# Nanobody variants against a bacterial GrpB family protein

The target is a bacterial GrpB family protein.

Target sequence: MRLAPQRSGRPADCRRADPPCRRATGRLVIVIQPYRASWPGEFQTLRAHLAAVLGGHARHIAHIGSTAVPGMAAKDVIDVQIGVERLDPGVADLLTGAGYNFVARIDRDHVPPGAAAAEADWRKLYCRGRTGERPSHIHVRALGSANHRYALLFRDYLRAHAGQRLAIEAIKRELARRHAHDAEAYYSVKDPVYDLVWHAANDWAARAGWRPDAAAEA

Starting nanobody, numbered sequentially along the chain: EVQLVESGGGLVQPGGSLRLSCAASGFLLNIDSMSWVRQAPGKGLEWVATIYLSDGRTDYVDSVKGRFTISRDNAKKSLYLQMNSLRAEDTAVYYCAAERISREDGREITLYRGQGTLVTVSS

Folding the sequences together gives this model.
Amino acid sequence: MRLAPQRSGRPADCRRADPPCRRATGRLVIVIQPYRASWPGEFQTLRAHLAAVLGGHARHIAHIGSTAVPGMAAKDVIDVQIGVERLDPGVADLLTGAGYNFVARIDRDHVPPGAAAAEADWRKLYCRGRTGERPSHIHVRALGSANHRYALLFRDYLRAHAGQRLAIEAIKRELARRHAHDAEAYYSVKDPVYDLVWHAANDWAARAGWRPDAAAEA
Amino acid sequence: EVQLVESGGGLVQPGGSLRLSCAASGFLLNIDSMSWVRQAPGKGLEWVATIYLSDGRTDYVDSVKGRFTISRDNAKKSLYLQMNSLRAEDTAVYYCAAERISREDGREITLYRGQGTLVTVSS
């Protein structure tokens, strides 16, 4: 039996609704653009506001994801990681009170194949940036957890390995060109690529003695 | 090729019960969760329930809490939805879906969806 391909009609647009996951609907429009030199400054503005909102809860605030890798083409969305001692509902309350759009359903990260970490190591709080402001995704993760380490390792690995960065960029660009309106096709290829990179990054971390920024900061 | 096939739909009176099944054939790699979603006549898709494969945690839309139970059988690669105390507003085509959580933005991405099974709640 073959599933009929989706045709005609426009799928529901979930841009503002993020959490579209609660509705299991929406087509992704994937746009990859060249690296913008403004991204680090835009992160710093966001970091300053998040630090003011969270105070001592925010033990570490990092620019992560593709926009944190100089020279890397990416979607125009700033990814931020906030390291906390414990995932506490009070952190979500502070962010919501400041106008961040909390997405309760998104409460964990993907667990890479071969990871032995406890399931608690992959939990997070997640929100999107304030309405009408620079698009951003804010991930709150516990210091010392596997997912907190993952985001920093992935970023630092790509910063240090231009060949890997260029290969991933080429793959993402081709997938976006061919499958801009087909998230299933896009992610079915891109996600295993990220799992491959994660394994390589762990091997590199062991050889290079890499440690996460949060572990090195006072 | 992964295929999801729903079954167990039918006509039932208000207050009645049905158990939906979803059989997976093929090899499911890198699936983070499985869900039931439904589409009432003339309406859009509505998320009903999710079970996360890593720890078995479940979540439900408010309108079905206490009445519906999502479960799975790893050995048989099957997903179930036990629906009790059915109401007319539960009338819909019910779809089984398998999802991945995006590494970039944490959204659920539906990788596979079945053809659906019709549930009609009518006196």
């Amino acid at each position: 039996m073959r599933l009929a391909p989706q045709r005609s009609g426009r799928p529901a647009d979930c841009r503002r609704a993020d959490p579209p996951c609660r509705r299991a609907t929406g087509r992704l429009v994937i746009v990859i653009q060249p690296y913008r030199a403004s991204w680090p400054g835009e992160f710093q503005t966001l970091r300053a506001h998040l630090a003011a909102v969270l105070g001592g809860h925010a033990r570490h605030i990092a620019h992560i994801g593709s926009t944190a890798v100089p020279g890397m083409a990416a979607k125009d969305v700033i990814d931020v990681q906030i390291g906390v001692e414990r995932l506490d509902p009070g952190v979500a309350d502070l962010l919501t009170g400041a106008g961040y759009n909390f997405v309760a359903r998104i409460d964990r990260d993907h667990v890479p194949p071969g990871a032995a970490a406890a399931e608690a190591d992959w939990r997070k709080l997640y929100c999107r940036g304030r309405t009408g402001e620079r698009p951003s995704h804010i991930h709150v993760r516990a210091l010392g957890s596997a997912n907190h380490r993952y985001a920093l390792l992935f970023r630092d690995y790509l910063r240090a390995h231009a060949g890997q960065r260029l290969a991933i960029e080429a793959i993402k660009r081709e997938l976006a060109r061919r499958h801009a309106h087909d998230a299933e096709a896009y992610y079915s290829v891109k996600d295993p690529v990220y799992d491959l990179v994660w394994h390589a990054a762990n091997d590199w971390a062991a050889r290079a003695g890499w440690r996460p920024d949060a572990a090195a900061e006072a | 090729e992964v295929q999801l096939v729903e079954s167990g739909g039918g006509l039932v009176q208000p207050g009645g019960s049905l158990r939906l099944s979803c059989a997976a054939s093929g090899f499911l790699l890198n699936i983070d969760s499985m869900s039931w979603v439904r589409q009432a006549p003339g309406k859009g898709l509505e998320w009903v329930a999710t079970i996360y494969l890593s720890d078995g945690r479940t979540d439900y839309v408010d309108s079905v809490k206490g009445r519906f139970t999502i479960s799975r059988d790893n050995a048989k690669k099957s997903l179930y939805l036990q629906m009790n105390s059915l109401r007319a507003e539960d009338t819909a085509v019910y779809y089984c879906a398998a999802e991945r959580i995006s590494r970039e933005d944490g959204r659920e991405i539906t990788l596979y969806r079945g053809q659906g099974t019709l549930v009609t709640v009518s006196s």

All structures and binding effects here are computed rather than measured, and they may be mistaken.

## CDR3 and the helix around target Asp191

Following the mutation of binder Arg103 to Leu, the nanobody is predicted to bind much more strongly than the starting design. The start has no reliable pose, whereas Leu103 rests against target His110, Asp191 and Tyr194, with a backbone hydrogen bond to Asp191. A compact nonpolar side chain probably suits the two rings better than a long, charged one. This design becomes the incumbent.

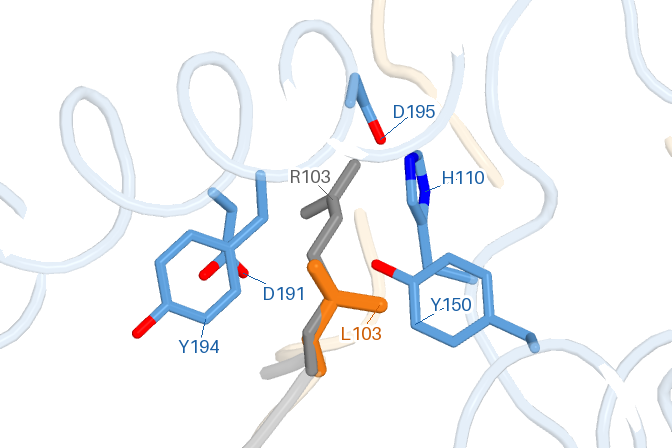
Binder Arg103 to Leu, with the old side chain in gray, the new one in orange, and target residues including His110, Asp191 and Tyr194 in blue. In every panel, a dashed line is a polar contact in that particular model; the text goes by what most predictions agree on, which may be fewer bonds.

The predicted effect of binder Leu103 to Asn on binding is negative. Asn103 touches target Asp109 and His110 and hydrogen-bonds to the His110 backbone, but gives up Asp191 and Tyr194. The pose moves, and binder Asp105 replaces Glu104 as the salt-bridge partner of target Lys75. The new polar contacts apparently fail to make up for leucine's packing, and Leu103 stays.

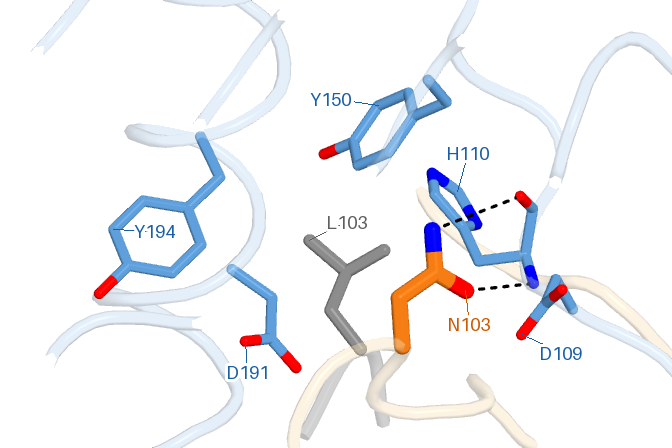
Binder Leu103 to Asn, shown with target Asp109, His110, Asp191 and Tyr194.

All told, the binder's Arg100 to Phe variant is expected to bind far more weakly than the incumbent. Arg100 lies against target Asp191 and forms a salt bridge with it. Phenylalanine has no charge to offer this acidic side chain, which may explain why no dependable pose emerges.

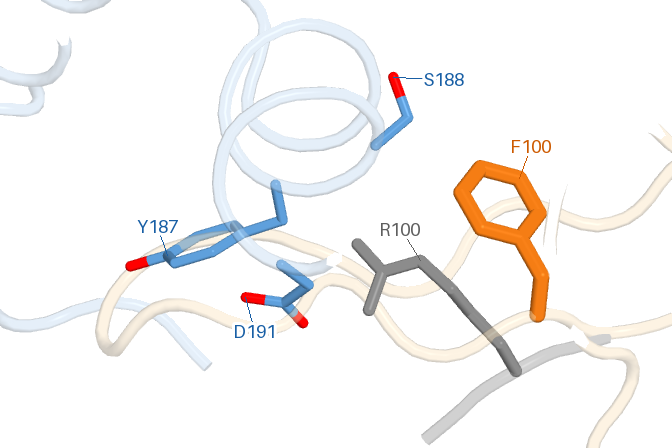
Binder Arg100 to Phe, overlaid on the earlier pose with target Tyr187, Ser188 and Asp191.

The next design models binder Arg100 to Trp, which appears to impair binding severely. The nanobody again cannot be placed with confidence. Tryptophan offers a broad surface and a hydrogen-bond donor, but neither seems to substitute for the charge pairing with target Asp191.

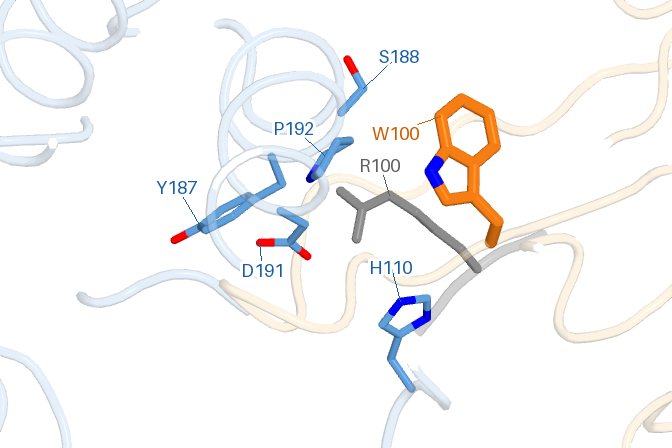
Binder Arg100 to Trp, overlaid on the earlier pose with target His110, Tyr187, Asp191 and Pro192.

With binder Arg100 to Leu, predicted affinity worsens sharply. This smaller, aliphatic residue also leaves the pose uncertain. All three replacements remove the positive charge facing target Asp191, suggesting that charge matters more here than hydrophobic surface. Arg100 is retained.

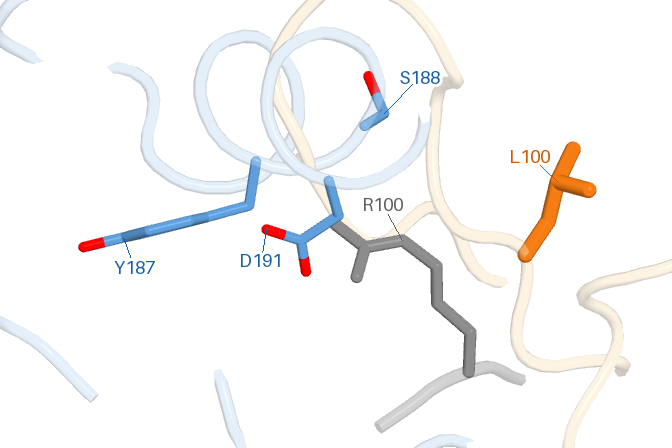
Binder Arg100 to Leu, overlaid on the earlier pose with target Tyr187, Ser188 and Asp191.

## CDR2 and the loop around target Arg108

The binder bearing Tyr52 to Lys is predicted to hold the target far less well than the incumbent. Tyr52 lies against target Arg108, while the lysine variant has no well-defined pose. Removing the ring and placing a positive charge beside an arginine are both plausible costs.

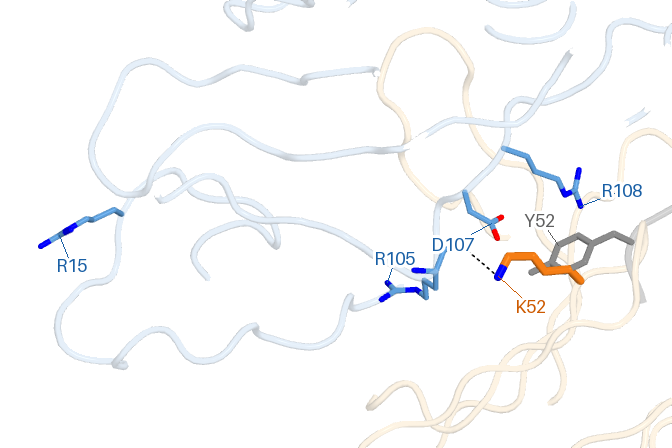
Binder Tyr52 to Lys, shown with target Arg15, Arg105, Asp107 and Arg108.

Following the mutation of binder Asp55 to His, modeled binding is much weaker. Asp55 forms a salt bridge with target Arg108, although it also sits against the like-charged target Glu119. A mostly neutral histidine should ease that repulsion, yet no reliable pose results, so the salt bridge probably matters more. The incumbent is unchanged.

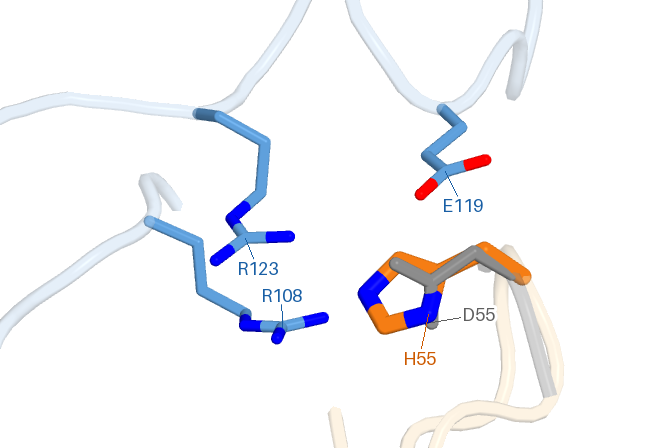
Binder Asp55 to His, overlaid on the earlier pose with target Arg108, Glu119 and Arg123.

The computed effect of binder Arg57 to Thr on binding is positive. Arg57 pairs with target Glu119 but lies close to the positive charge of target Arg123. In an adjusted pose, Thr57 hydrogen-bonds to target Arg108 instead. A small, neutral polar group seems to suit this arginine-rich patch well enough to outweigh the lost salt bridge. The design becomes the incumbent, carrying Thr57 and Leu103.

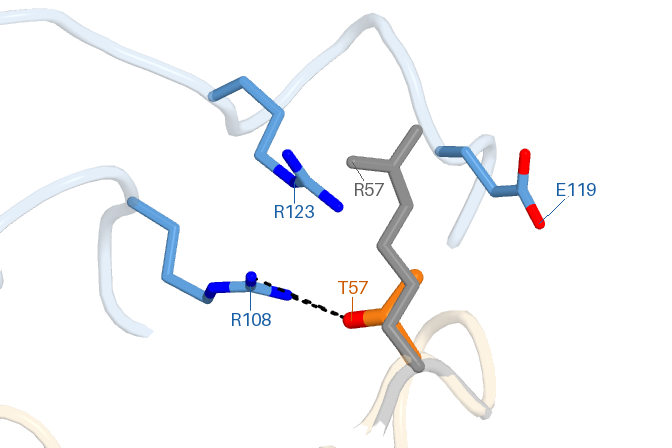
Binder Arg57 to Thr, shown with target Arg108, Glu119 and Arg123.

## CDR1 and target His110 to Pro113

Overall, the binder's Asn30 to Tyr variant is predicted to bind much more weakly. Asn30 only grazes target Pro113, Pro192 and Asp195. Tyr30 presses against these and target His110, and hydrogen-bonds to Asp195. However, the nanobody moves, and binder Asp105 loses its contacts with target Lys124 and Tyr126. The local gain may come at the expense of CDR3's fit, and Asn30 stays.

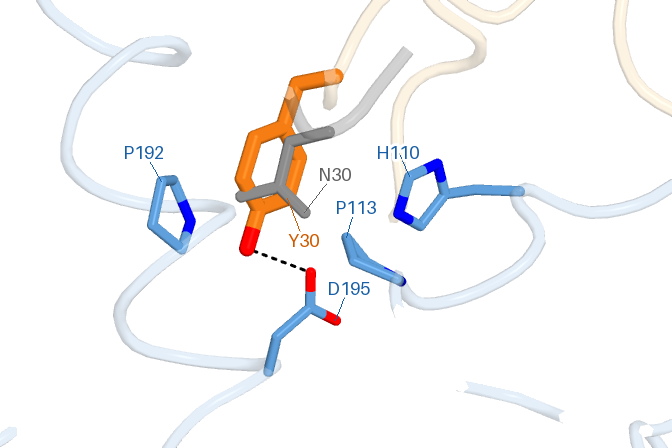
Binder Asn30 to Tyr, shown with target His110, Pro113, Pro192 and Asp195.

Modeled next is binder Asp32 to Tyr, which appears to weaken binding greatly. Asp32 sits against target His110 and hydrogen-bonds both to it and to the backbone of target Val111. The variant yields no trustworthy pose, probably because a bulky ring cannot reproduce these short polar links. Asp32 is kept.

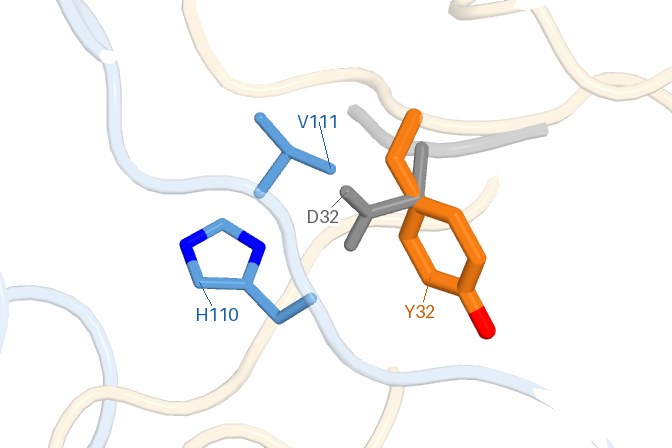
Binder Asp32 to Tyr, overlaid on the earlier pose with target His110 and Val111.

## The CDR2 and CDR3 contact surfaces

With binder Tyr52 to Phe in CDR2, predicted affinity improves. Both rings lie against target Arg108, and the pose shifts. The hydroxyl therefore seems dispensable, although the contacts do not explain why removing it helps. Phe52 joins Thr57 and Leu103 in the new incumbent.

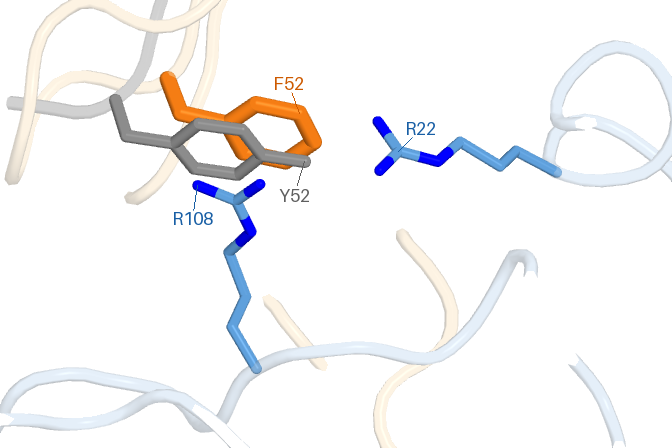
Binder Tyr52 to Phe, shown with target Arg22 and Arg108.

The binder bearing Asp105 to Tyr in CDR3 is expected to hold the target much less tightly than the incumbent. Asp105 rests on target Tyr126, and its backbone hydrogen-bonds to target Lys124. Tyr105 reaches target Lys75, His137 and Tyr187, and its backbone bonds to target Tyr126 and His137 instead. As the pose changes, binder Glu104 loses target His137 and Tyr187, and binder Ile101 loses target His110. The ring appears to gain contacts by displacing its neighbors, and the mutation is dropped.

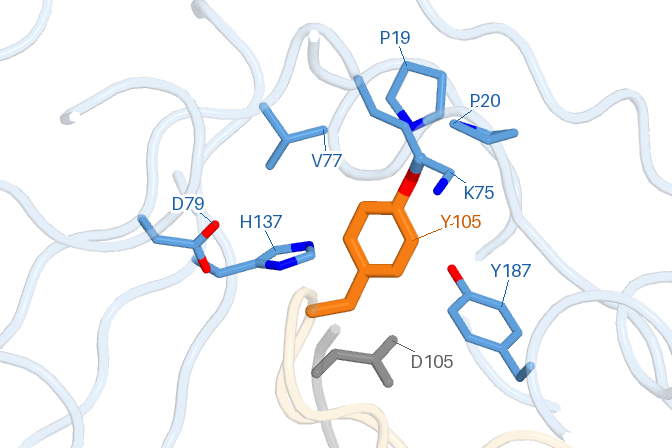
Binder Asp105 to Tyr, shown with target residues including Lys75, His137 and Tyr187.

Following the mutation of binder Phe52 to Ser, predicted binding is far weaker. The ring that lay against target Arg108 is gone, and the pose becomes uncertain. Serine is uncharged, so repulsion cannot account for both this result and the one for lysine. The variants together point to a need for an aromatic ring, and Phe52 remains.

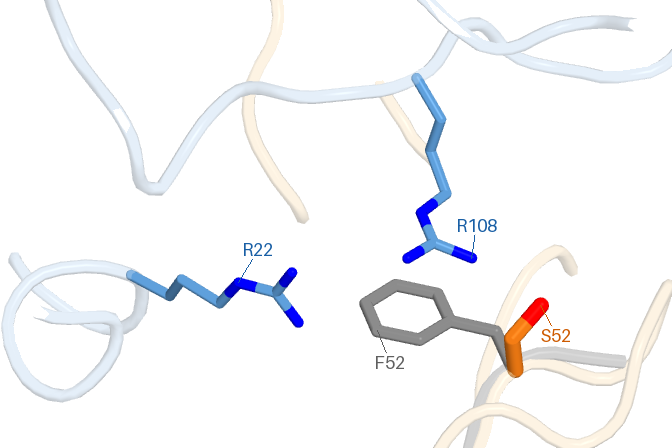
Binder Phe52 to Ser, overlaid on the earlier pose with target Arg22 and Arg108.

## The rim of the interface

The predicted effect of binder Arg107 to Phe, in CDR3, is strongly negative. Arg107 only brushes target Ile106, whereas Phe107 lies against target Ala17, Arg105, Ile106 and Arg128. The pose moves, and binder Asp105 leaves target Lys124 and Tyr126 for Lys75 and Tyr187. As with binder Tyr30, extra packing seems to pull CDR3 out of a more favorable arrangement. Arg107 stays.

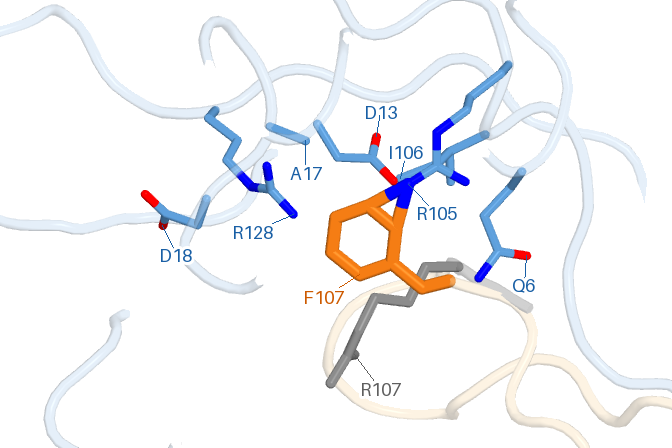
Binder Arg107 to Phe, shown with target residues including Ala17, Arg105, Ile106 and Arg128.

All told, the binder's Thr110 to Lys variant is computed to bind more weakly. Either residue at this CDR3 position makes only marginal contact with target Glu184, and lysine forms no salt bridge with it. The pose shifts, but the contacts leave the decline unexplained. Thr110 is retained.

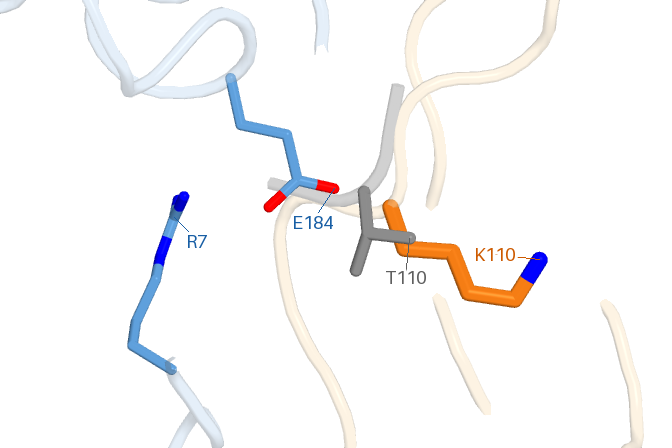
Binder Thr110 to Lys, shown with target Arg7 and Glu184.

Here the modeled mutation is binder Ser54 to Asp in CDR2, and it appears to impair binding severely. Ser54 lightly touches target Val111, and the variant has no dependable pose. So slight a contact does not explain the loss, although a second negative charge beside binder Asp55 might disturb the loop. The incumbent stands.

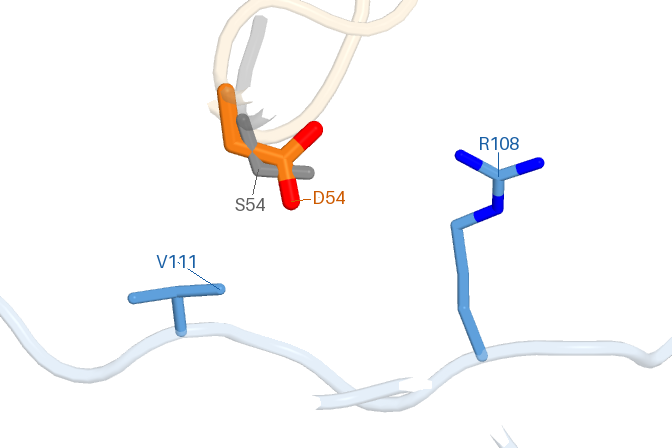
Binder Ser54 to Asp, overlaid on the earlier pose with target Arg108 and Val111.

## The interface as a whole

The best design of the series combines Tyr52 to Phe, Arg57 to Thr and Arg103 to Leu. It is predicted to bind far better than the start, with moderate confidence in the modeled interface.

Final sequence: EVQLVESGGGLVQPGGSLRLSCAASGFLLNIDSMSWVRQAPGKGLEWVATIFLSDGTTDYVDSVKGRFTISRDNAKKSLYLQMNSLRAEDTAVYYCAAERISLEDGREITLYRGQGTLVTVSS

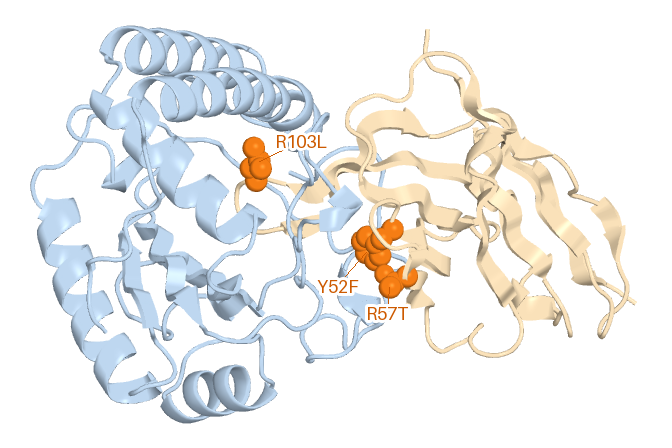
The final complex, with the target in pale blue, the binder in pale orange, and side chains that differ from the start as orange spheres.

The predictions favor a binder whose CDR3 spans target His110 and the helix bearing Asp191. At binder position 100 they favor arginine, which in the final model forms salt bridges with target Asp191 and Asp195. At position 103 they favor nonpolar leucine against target His110 and Tyr194. Binder Glu104 pairs with target Lys75, while a small Asp105 keeps its backbone bond to target Lys124 and its packing on Tyr126.

Around target Arg108, the preferred binder residues are an aromatic ring at 52, with phenylalanine the best of those tried, an aspartate at 55, and a small neutral polar residue at 57. In CDR1, the short side chain of Asp32 supplies hydrogen bonds to target His110 and the Val111 backbone.

The predictions disfavor hydrophobic replacements for binder Arg100, positive charge at 52 or 57, aspartate at 54 and, less strongly, lysine at 110. They also disfavor the bulky rings tried at binder positions 30, 32, 105 and 107. On this target, added contacts tend to lower predicted affinity when they come at the cost of those CDR3 already makes.